The nanobody covered a surface of the target, a VRR-NUC domain-containing protein, made up of a short exposed strand, two neighbouring helices and the adjoining loops. All structures and binding effects described here were computed, and experiments would be needed to confirm them.

Target sequence: MQIENDIEKYLVRQIKRIGALCYKFTSPGTRGVPDRIILYQGNVFFVELKRPGGKPRKDQLKIIEKFKEQLIPVFVIDSKQGVDMLIYAMQSGIARVMPDMSHKKE

Starting binder sequence: QLQLVESGGGLVQAGGSLRLSCTASGSTYTMGWFRQGPGKEREFVASIAVGNPITYYADSVKGRFTISRDNAKNTLYLQMNSLKSEDTAVYYCAAAAEEHPGYIKLHWGKGTRVTVSS

Modelled complex:
């Protein structure tokens, strides 16, 4: 049994536990999109799953950068502990990766 | 590369206290502590979000441990009170942070050993 499968099963279970949705994500004609889309309380998150120590490919990194330009982070997860930290980040409102500029005077 | 440097581990008698510190070399989204006892997997202890100080604790440490953060020093703390022998472990600082633009992953410190003697 693949270790990545165990991490993915754990991710799906933990997402369900907090009342969120977790679906496979594909984009025909576009390579390197993240594996999973997560919907939670008005926010959208993307997850790329890897075996322990695995890193995104070059084409995946370019897509991840484009997602950041749209203010959408991509979480690269290679462990159950990574899933745990994602869950806590989602519940604490981490979806806003940019500082809140509405209170600043410049 | 984000660096996480723990300190504050040591030998302490049951019922005693220790304060762990972890200094981060760059920006993080969420920081936390995990621990690993002999023959066990690394387990969650506590976490705190940066900028929004919502905290989470493992049931086994609620009421005894307090996680906090000093934003000015970029430093995470774990105040451990009423320590028990089962708290003996290597404690690891962890942070969700960027590795590459938009690419967030979990980063680890090297750990600090805590031994609680009866």
């Amino acid at each position: 049994m693949q270790i990545e499968n165990d991490i993915e099963k754990y991710l799906v279970r933990q997402i369900k536990r907090i009342g969120a949705l977790c679906y496979k994500f594909t984009s025909p004609g576009t390579r390197g999109v993240p594996d999973r889309i997560i919907l939670y309380q008005g926010n959208v998150f993307f997850v790329e799953l890897k075996r322990p120590g695995g890193k995104p490919r070059k084409d995946q990194l370019k897509i991840i950068e484009k997602f950041k330009e749209q203010l959408i982070p991509v979480f690269v997860i290679d462990s159950k502990q990574g899933v745990d930290m994602l869950i806590y980040a989602m519940q604490s409102g981490i979806a806003r990766v940019m500082p809140d500029m509405s209170h600043k005077k410049e | 590369q984000l660096q996480l440097v723990e300190s504050g581990g040591g030998l302490v008698q049951a019922g005693g206290s220790l304060r762990l510190s972890c200094t981060a070399s760059g920006s993080t989204y969420t920081m936390g502590w995990f621990r690993q006892g002999p023959g066990k997997e690394r387990e969650f202890v506590a976490s705190i979000a940066v900028g929004n100080p919502i905290t989470y604790y493992a049931d086994s440490v609620k009421g005894r441990f307090t996680i906090s953060r000093d934003n000015a020093k970029n430093t995470l703390y774990l105040q451990m009170n009423s320590l028990k022998s089962e708290d003996t472990a290597v404690y690891y600082c962890a942070a969700a942070a960027e590795e590459h633009p938009g690419y967030i992953k979990l980063h680890w410190g090297k750990g600090t050993r805590v031994t609680v003697s009866s």

Residues were numbered sequentially along each chain, without an antibody numbering scheme. Each mutant was compared with the parent sequence, meaning the best design at that point.

The first mutant, p.Leu106Phe, changed a leucine late in the binder's third binding loop, CDR3, that lay against target Gln81, Gly82 and Met85. As a variant of the parent sequence, it was predicted to be a far weaker binder and was dropped. The phenylalanine reached target Phe75, Ile77 and Leu86, but the pose shifted, and binder Arg42 and Asn52 lost their hydrogen bonds to the target. The ring may have been too bulky to fit without displacing the nanobody.

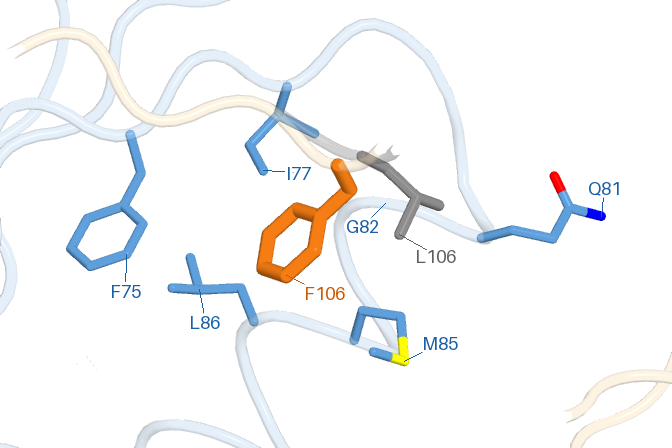
The p.Leu106Phe site, with the old side chain in gray, the new one in orange, and target residues including Phe75, Met85 and Leu86 in blue. Each close-up shows one of several predicted models, with close polar atoms joined by dashes; the text follows the consensus of the predictions, so the two can differ.

In p.Gly102Phe, a ring was added to a CDR3 residue whose backbone hydrogen-bonded to that of target Val74. This mutation in the binder left predicted binding about as it was, and was not kept. The phenylalanine leaned on target Lys68 and the backbone bond disappeared, so gains and losses may have cancelled.

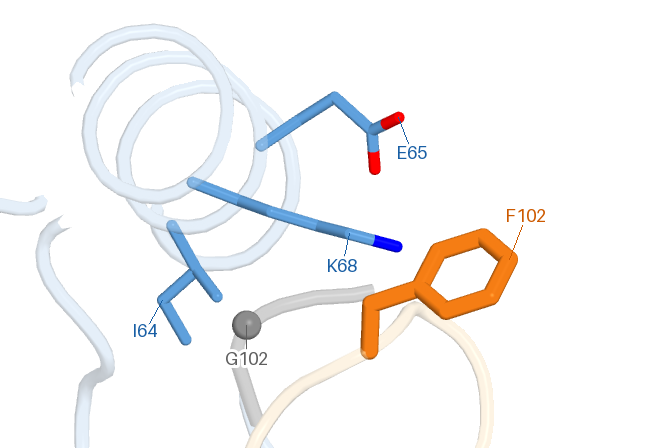
The p.Gly102Phe site with target Ile64, Glu65 and Lys68.

Next came p.Ser47Val + p.Ile54Tyr + p.Tyr56Ile, in and around CDR2. The serine had grazed target Met85 and Tyr88, the isoleucine had met Ser92, and the tyrosine had rested on Tyr88 and Gln91. The combination hurt predicted binding and was set aside. Binder Val47 settled against target Met85 and Tyr88, and the Gln91 contact passed from binder position 56 to 54, but binder Asn52 lost its hydrogen bond. That loss, or the smaller side chain at 56, may have outweighed the added packing.

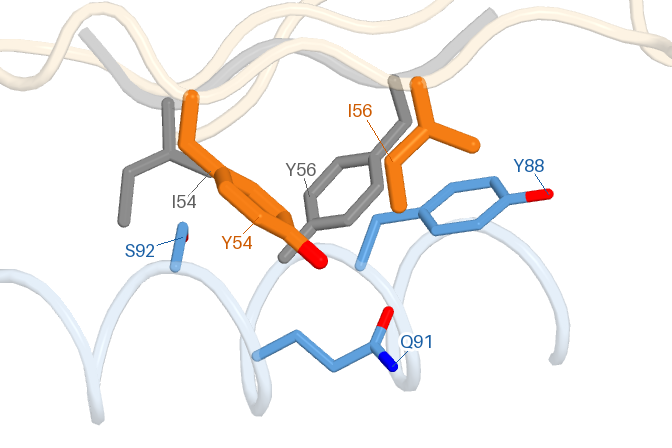
The p.Tyr56Ile and p.Ile54Tyr sites with target Tyr88, Gln91 and Ser92.

The mutant p.Ile54Pro + p.Gly102Glu + p.Ile104Glu altered the contact with target Ser92 and two residues along the target strand. Binder Gly102 had bonded to target Val74, while binder Ile104 had covered Pro73 and Phe75 and formed backbone hydrogen bonds with Val74 and Val76. This variant was computed to be a far weaker binder than the parent sequence and was discarded. It could not be placed reliably, so its contacts were unknown, though two acidic groups plausibly suited the hydrophobic strand poorly.

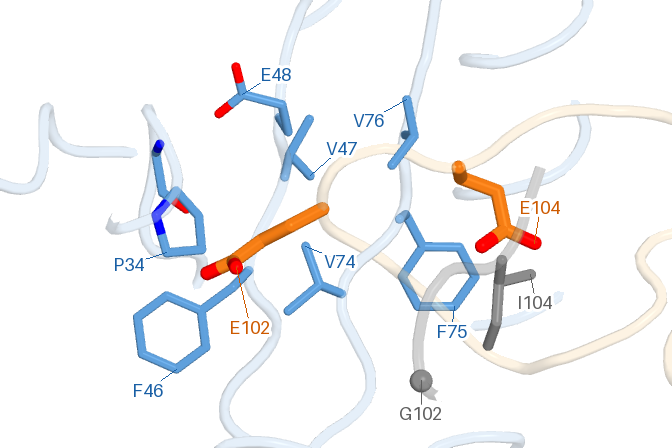
The p.Ile104Glu and p.Gly102Glu sites, laid onto the earlier design's pose, with target residues including Val74, Phe75 and Val76.

In p.Glu98Ala + p.His100Gly + p.Ile104Gln, the same isoleucine changed along with a glutamate that formed a salt bridge to target Lys68 and a histidine that touched target Leu61 and Glu65. These CDR3 mutations greatly weakened predicted binding and were not retained. No dependable pose emerged. Removing a charge pair and nonpolar packing together could explain the result, but no single mutation could be blamed.

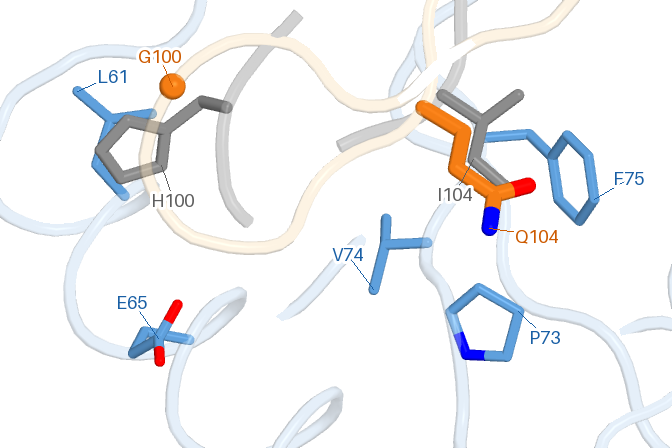
The p.Ile104Gln and p.His100Gly sites with target Leu61, Glu65, Pro73 and Phe75.

The next case, p.Pro101Gly, concerned a CDR3 proline that only brushed target Ile64, Glu65 and Lys68. It helped predicted binding, and the mutant became the parent sequence. Glycine itself made little contact, but binder Tyr103 now reached target Ile64, although binder Gly102 lost its backbone bond. A more flexible loop may have let the tyrosine seat more fully.

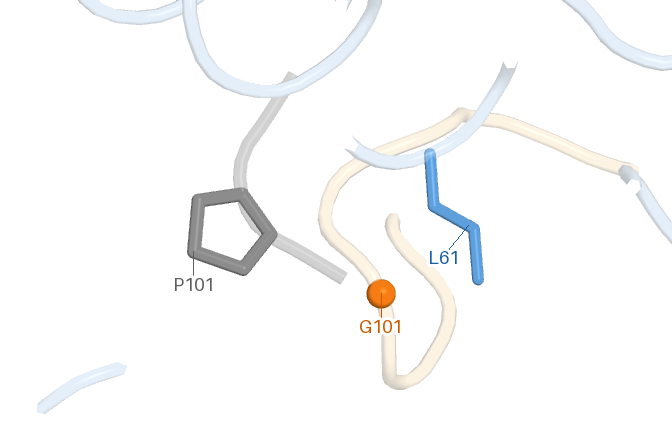
The p.Pro101Gly site with target Leu61, the old binder laid onto the new pose.

The mutation p.Tyr103Met replaced that tyrosine, which sat among target Pro56, Leu61, Ile64 and Val76. As a variant of the parent sequence, it was a weaker binder in the predictions, so tyrosine stayed. Methionine kept the other partners but lost Ile64, suggesting that a slim, flexible chain filled this hydrophobic pocket less well than a flat ring.

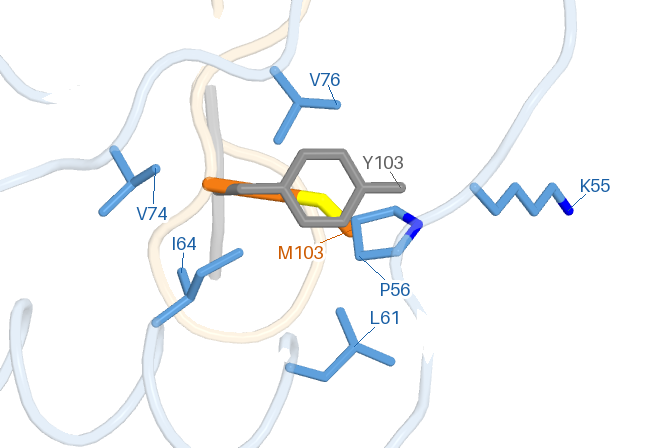
The p.Tyr103Met site with target Pro56, Leu61, Ile64 and Val76.

In p.Tyr56Phe + p.Tyr103Trp + p.Ile104Met, the pocket tyrosine and the strand-pairing isoleucine changed together with binder Tyr56, which lay on target Tyr88 and Gln91 and now hydrogen-bonded to the latter's backbone. These mutations in the binder sharply weakened modelled binding and were dropped. Binder Phe56 lacked the hydroxyl for that bond, Trp103 kept the same pocket partners, and Met104 held the backbone pairing but lost target Pro73. The lost contacts or the bulk of tryptophan could each have contributed.

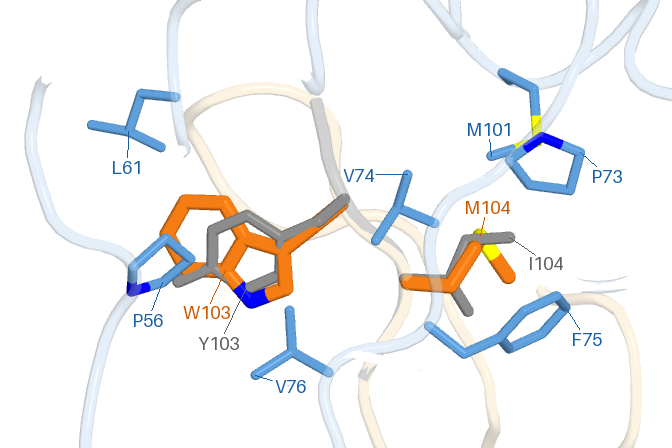
The p.Tyr103Trp and p.Ile104Met sites with target Pro56, Leu61 and Pro73 through Val76.

Then came p.Thr30Leu, at a CDR1 threonine that touched target Met85. It helped predicted binding and was carried forward alongside p.Pro101Gly. Leucine kept Met85 and extended to Tyr88 and Ala89 on the next turn of the target helix. A longer, wholly nonpolar side chain probably matched this greasy face better than the small, polar threonine.

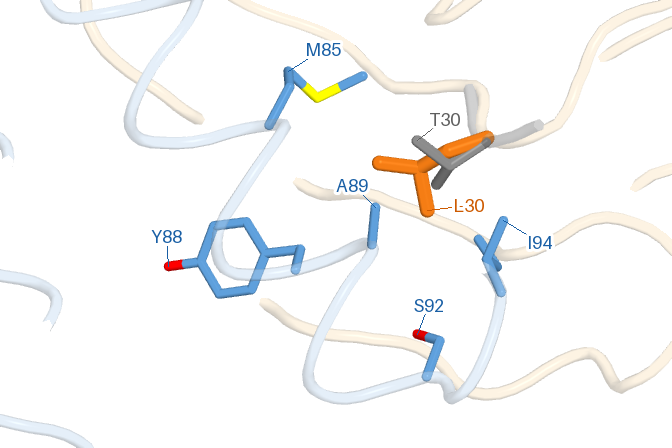
The p.Thr30Leu site with target Met85, Tyr88 and Ala89.

The mutant p.Ala96Leu + p.Glu99Thr + p.His100Asp changed a CDR3 alanine that scarcely reached target Met85 and two residues with no persistent target contact in the parent sequence. This variant was predicted to be a stronger binder, and all three mutations were kept. Binder Leu96 packed against target Met85, while Thr99 and Asp100 still found no lasting partner. Better burial of the methionine was the most visible explanation, although the leucine was never tested alone.

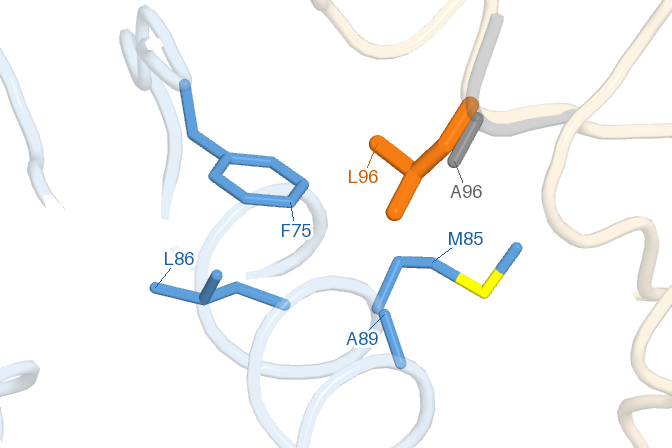
The p.Ala96Leu site with target Phe75, Met85, Leu86 and Ala89.

The mutations p.Tyr29Lys + p.Leu30Val + p.Gly32Pro lay in and beside CDR1. The tyrosine had touched target Ile94 and bonded to the Met98 backbone, the leucine had spanned Met85, Tyr88 and Ala89, and the glycine had skimmed Met85. Together they greatly weakened computed binding and were rejected. Binder Lys29 lost the hydrogen bond, and although Pro32 met target Met85, binder Val30 and Leu96 both lost contact with it. Proline may have distorted the backbone supporting this patch, compounding the shorter reach of valine.

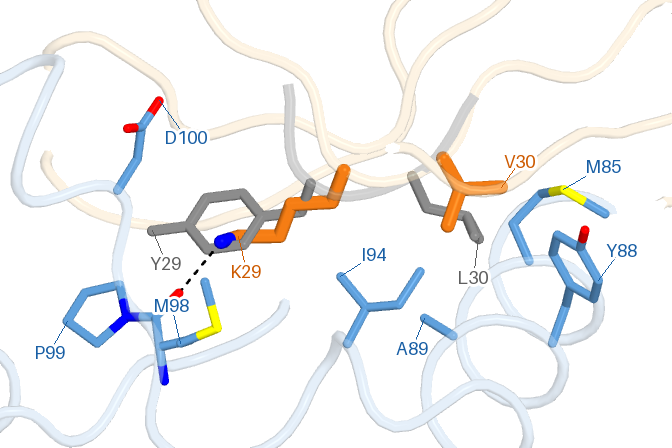
The p.Leu30Val and p.Tyr29Lys sites with target Met85, Tyr88, Ala89, Ile94 and Met98.

The next mutation, p.Tyr103Phe, removed the hydroxyl from the ring lodged among target Pro56, Leu61, Ile64 and Val76. It made no appreciable difference to predicted binding, and the parent sequence stood. Phenylalanine touched the same residues, implying that the ring did the work and the hydroxyl added little.

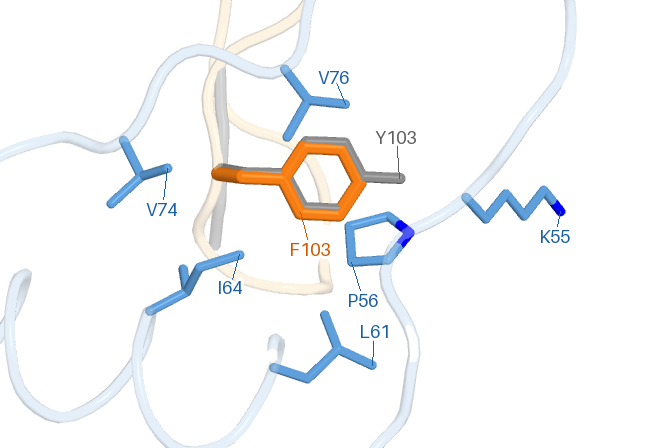
The p.Tyr103Phe site with target Pro56, Leu61, Ile64 and Val76.

With p.Leu96Lys, a charged side chain replaced the leucine resting on target Met85. As a variant of the parent sequence, it was expected to be a far weaker binder and was not adopted. Lysine touched target Met85 and Leu86 and hydrogen-bonded to the Gly82 backbone. That bond probably could not repay the cost of stripping water from a charge in such nonpolar surroundings.

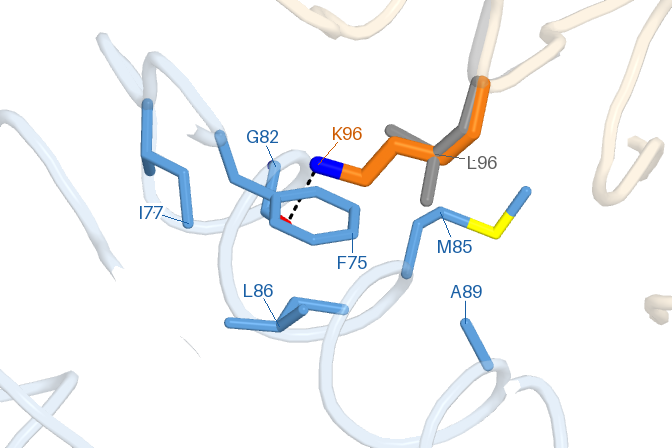
The p.Leu96Lys site with target Phe75, Gly82, Met85 and Leu86.

In p.Leu30Val + p.Leu96Phe + p.Ile104Lys, two leucines bearing on target Met85 changed along with the isoleucine over target Pro73 and Phe75. These mutations in the binder weakened predicted binding and were left behind. Binder Val30 lost target Tyr88, while Phe96 added Phe75, Ile77, Gly82 and Leu86, and binder Lys104 preserved both the packing and the backbone bonds. The contacts alone did not settle the cause; the shorter valine, crowding by the ring and the new charge were all candidates.

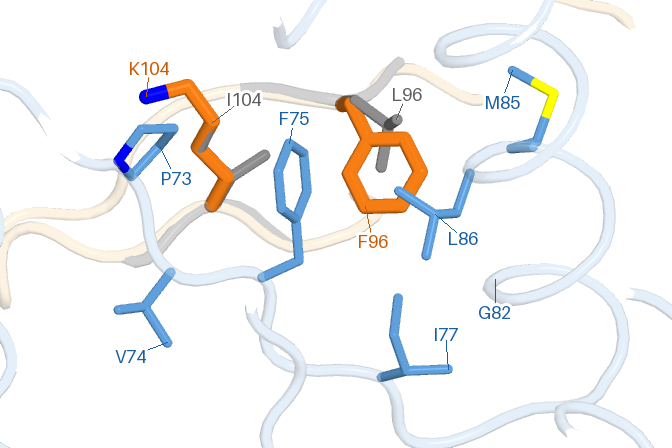
The p.Ile104Lys and p.Leu96Phe sites with target Pro73, Phe75, Ile77, Met85 and Leu86.

Another combination was p.Ser47Glu + p.Leu96Val + p.Leu106Lys. The serine had lightly touched target Met85 and Tyr88, and both leucines had pressed on Met85, with binder Leu106 also meeting Gln81 and Gly82. It hurt predicted binding severely and was discarded. The pose was too uncertain to assign contacts, but two new charges around the methionine may have disrupted the hydrophobic centre of the interface.

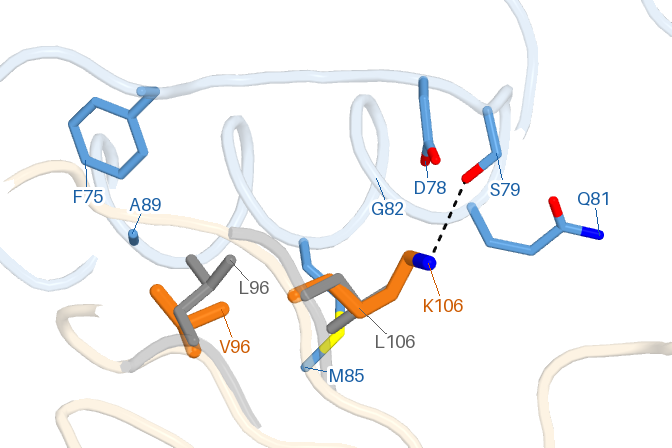
The p.Leu106Lys and p.Leu96Val sites with target Phe75, Gln81, Gly82 and Met85.

The mutation p.Tyr103Lys exchanged the ring among target Pro56, Leu61, Ile64 and Val76 for a flexible, charged chain. This variant was modelled as a far weaker binder than the parent sequence and was not kept. Lysine retained only Ile64 and Val76, and hydrogen bonds regained by binder Asn52 and Gly102 did not compensate. Since methionine had cost less here, the charge probably added to the penalty for an underfilled pocket.

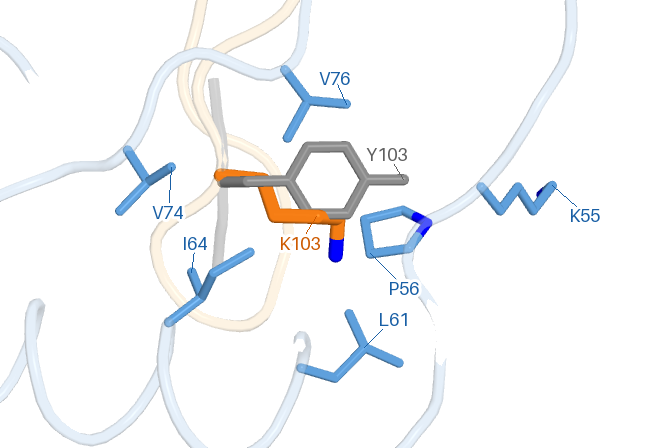
The p.Tyr103Lys site with target Pro56, Leu61, Ile64 and Val76.

The best design overall carried p.Thr30Leu + p.Ala96Leu + p.Glu99Thr + p.His100Asp + p.Pro101Gly. It was predicted to bind far better than the starting nanobody, with a confidently modelled interface.

Final binder sequence: QLQLVESGGGLVQAGGSLRLSCTASGSTYLMGWFRQGPGKEREFVASIAVGNPITYYADSVKGRFTISRDNAKNTLYLQMNSLKSEDTAVYYCAALAETDGGYIKLHWGKGTRVTVSS

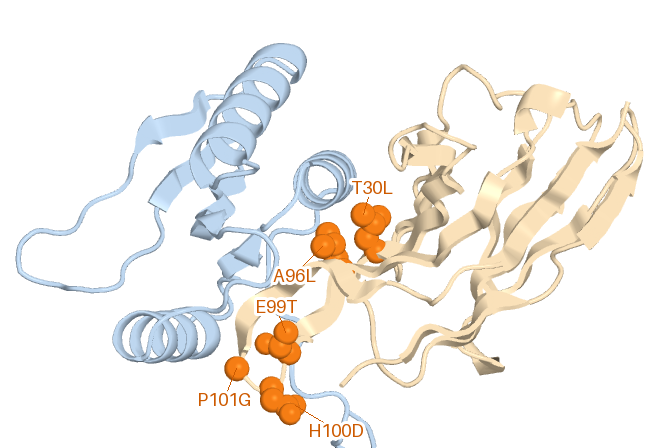
The whole final complex, with the target in pale blue, the binder in pale orange, and side chains that differ from the start as orange spheres.

The predictions favored a binder that surrounded target Met85 with medium-sized nonpolar side chains: leucines at binder positions 30, 96 and 106, supported by framework Phe34. They also favored tyrosine or phenylalanine at binder position 103, in the pocket formed by target Pro56, Leu61, Ile64 and Val76, and glycine over proline at binder position 101. Binder Ile104 paired with the target strand and covered Pro73 and Phe75; every mutant replacing it fared worse, though each carried other mutations too. Around these anchors, the best design kept binder Tyr29 on target Ile94, binder Phe44 and Tyr56 on target Tyr88, and the salt bridge from binder Glu98 to target Lys68.

The predictions disfavored lysine at binder positions 96 and 103, methionine at 103 and phenylalanine at 106. Less certainly, because they appeared only in combinations, charges at 47, 104 and 106, valine at 30 and proline at 32 also looked best avoided. Extra contacts alone did not ensure better predicted binding, which seemed to depend on side chains of suitable size and polarity for each patch.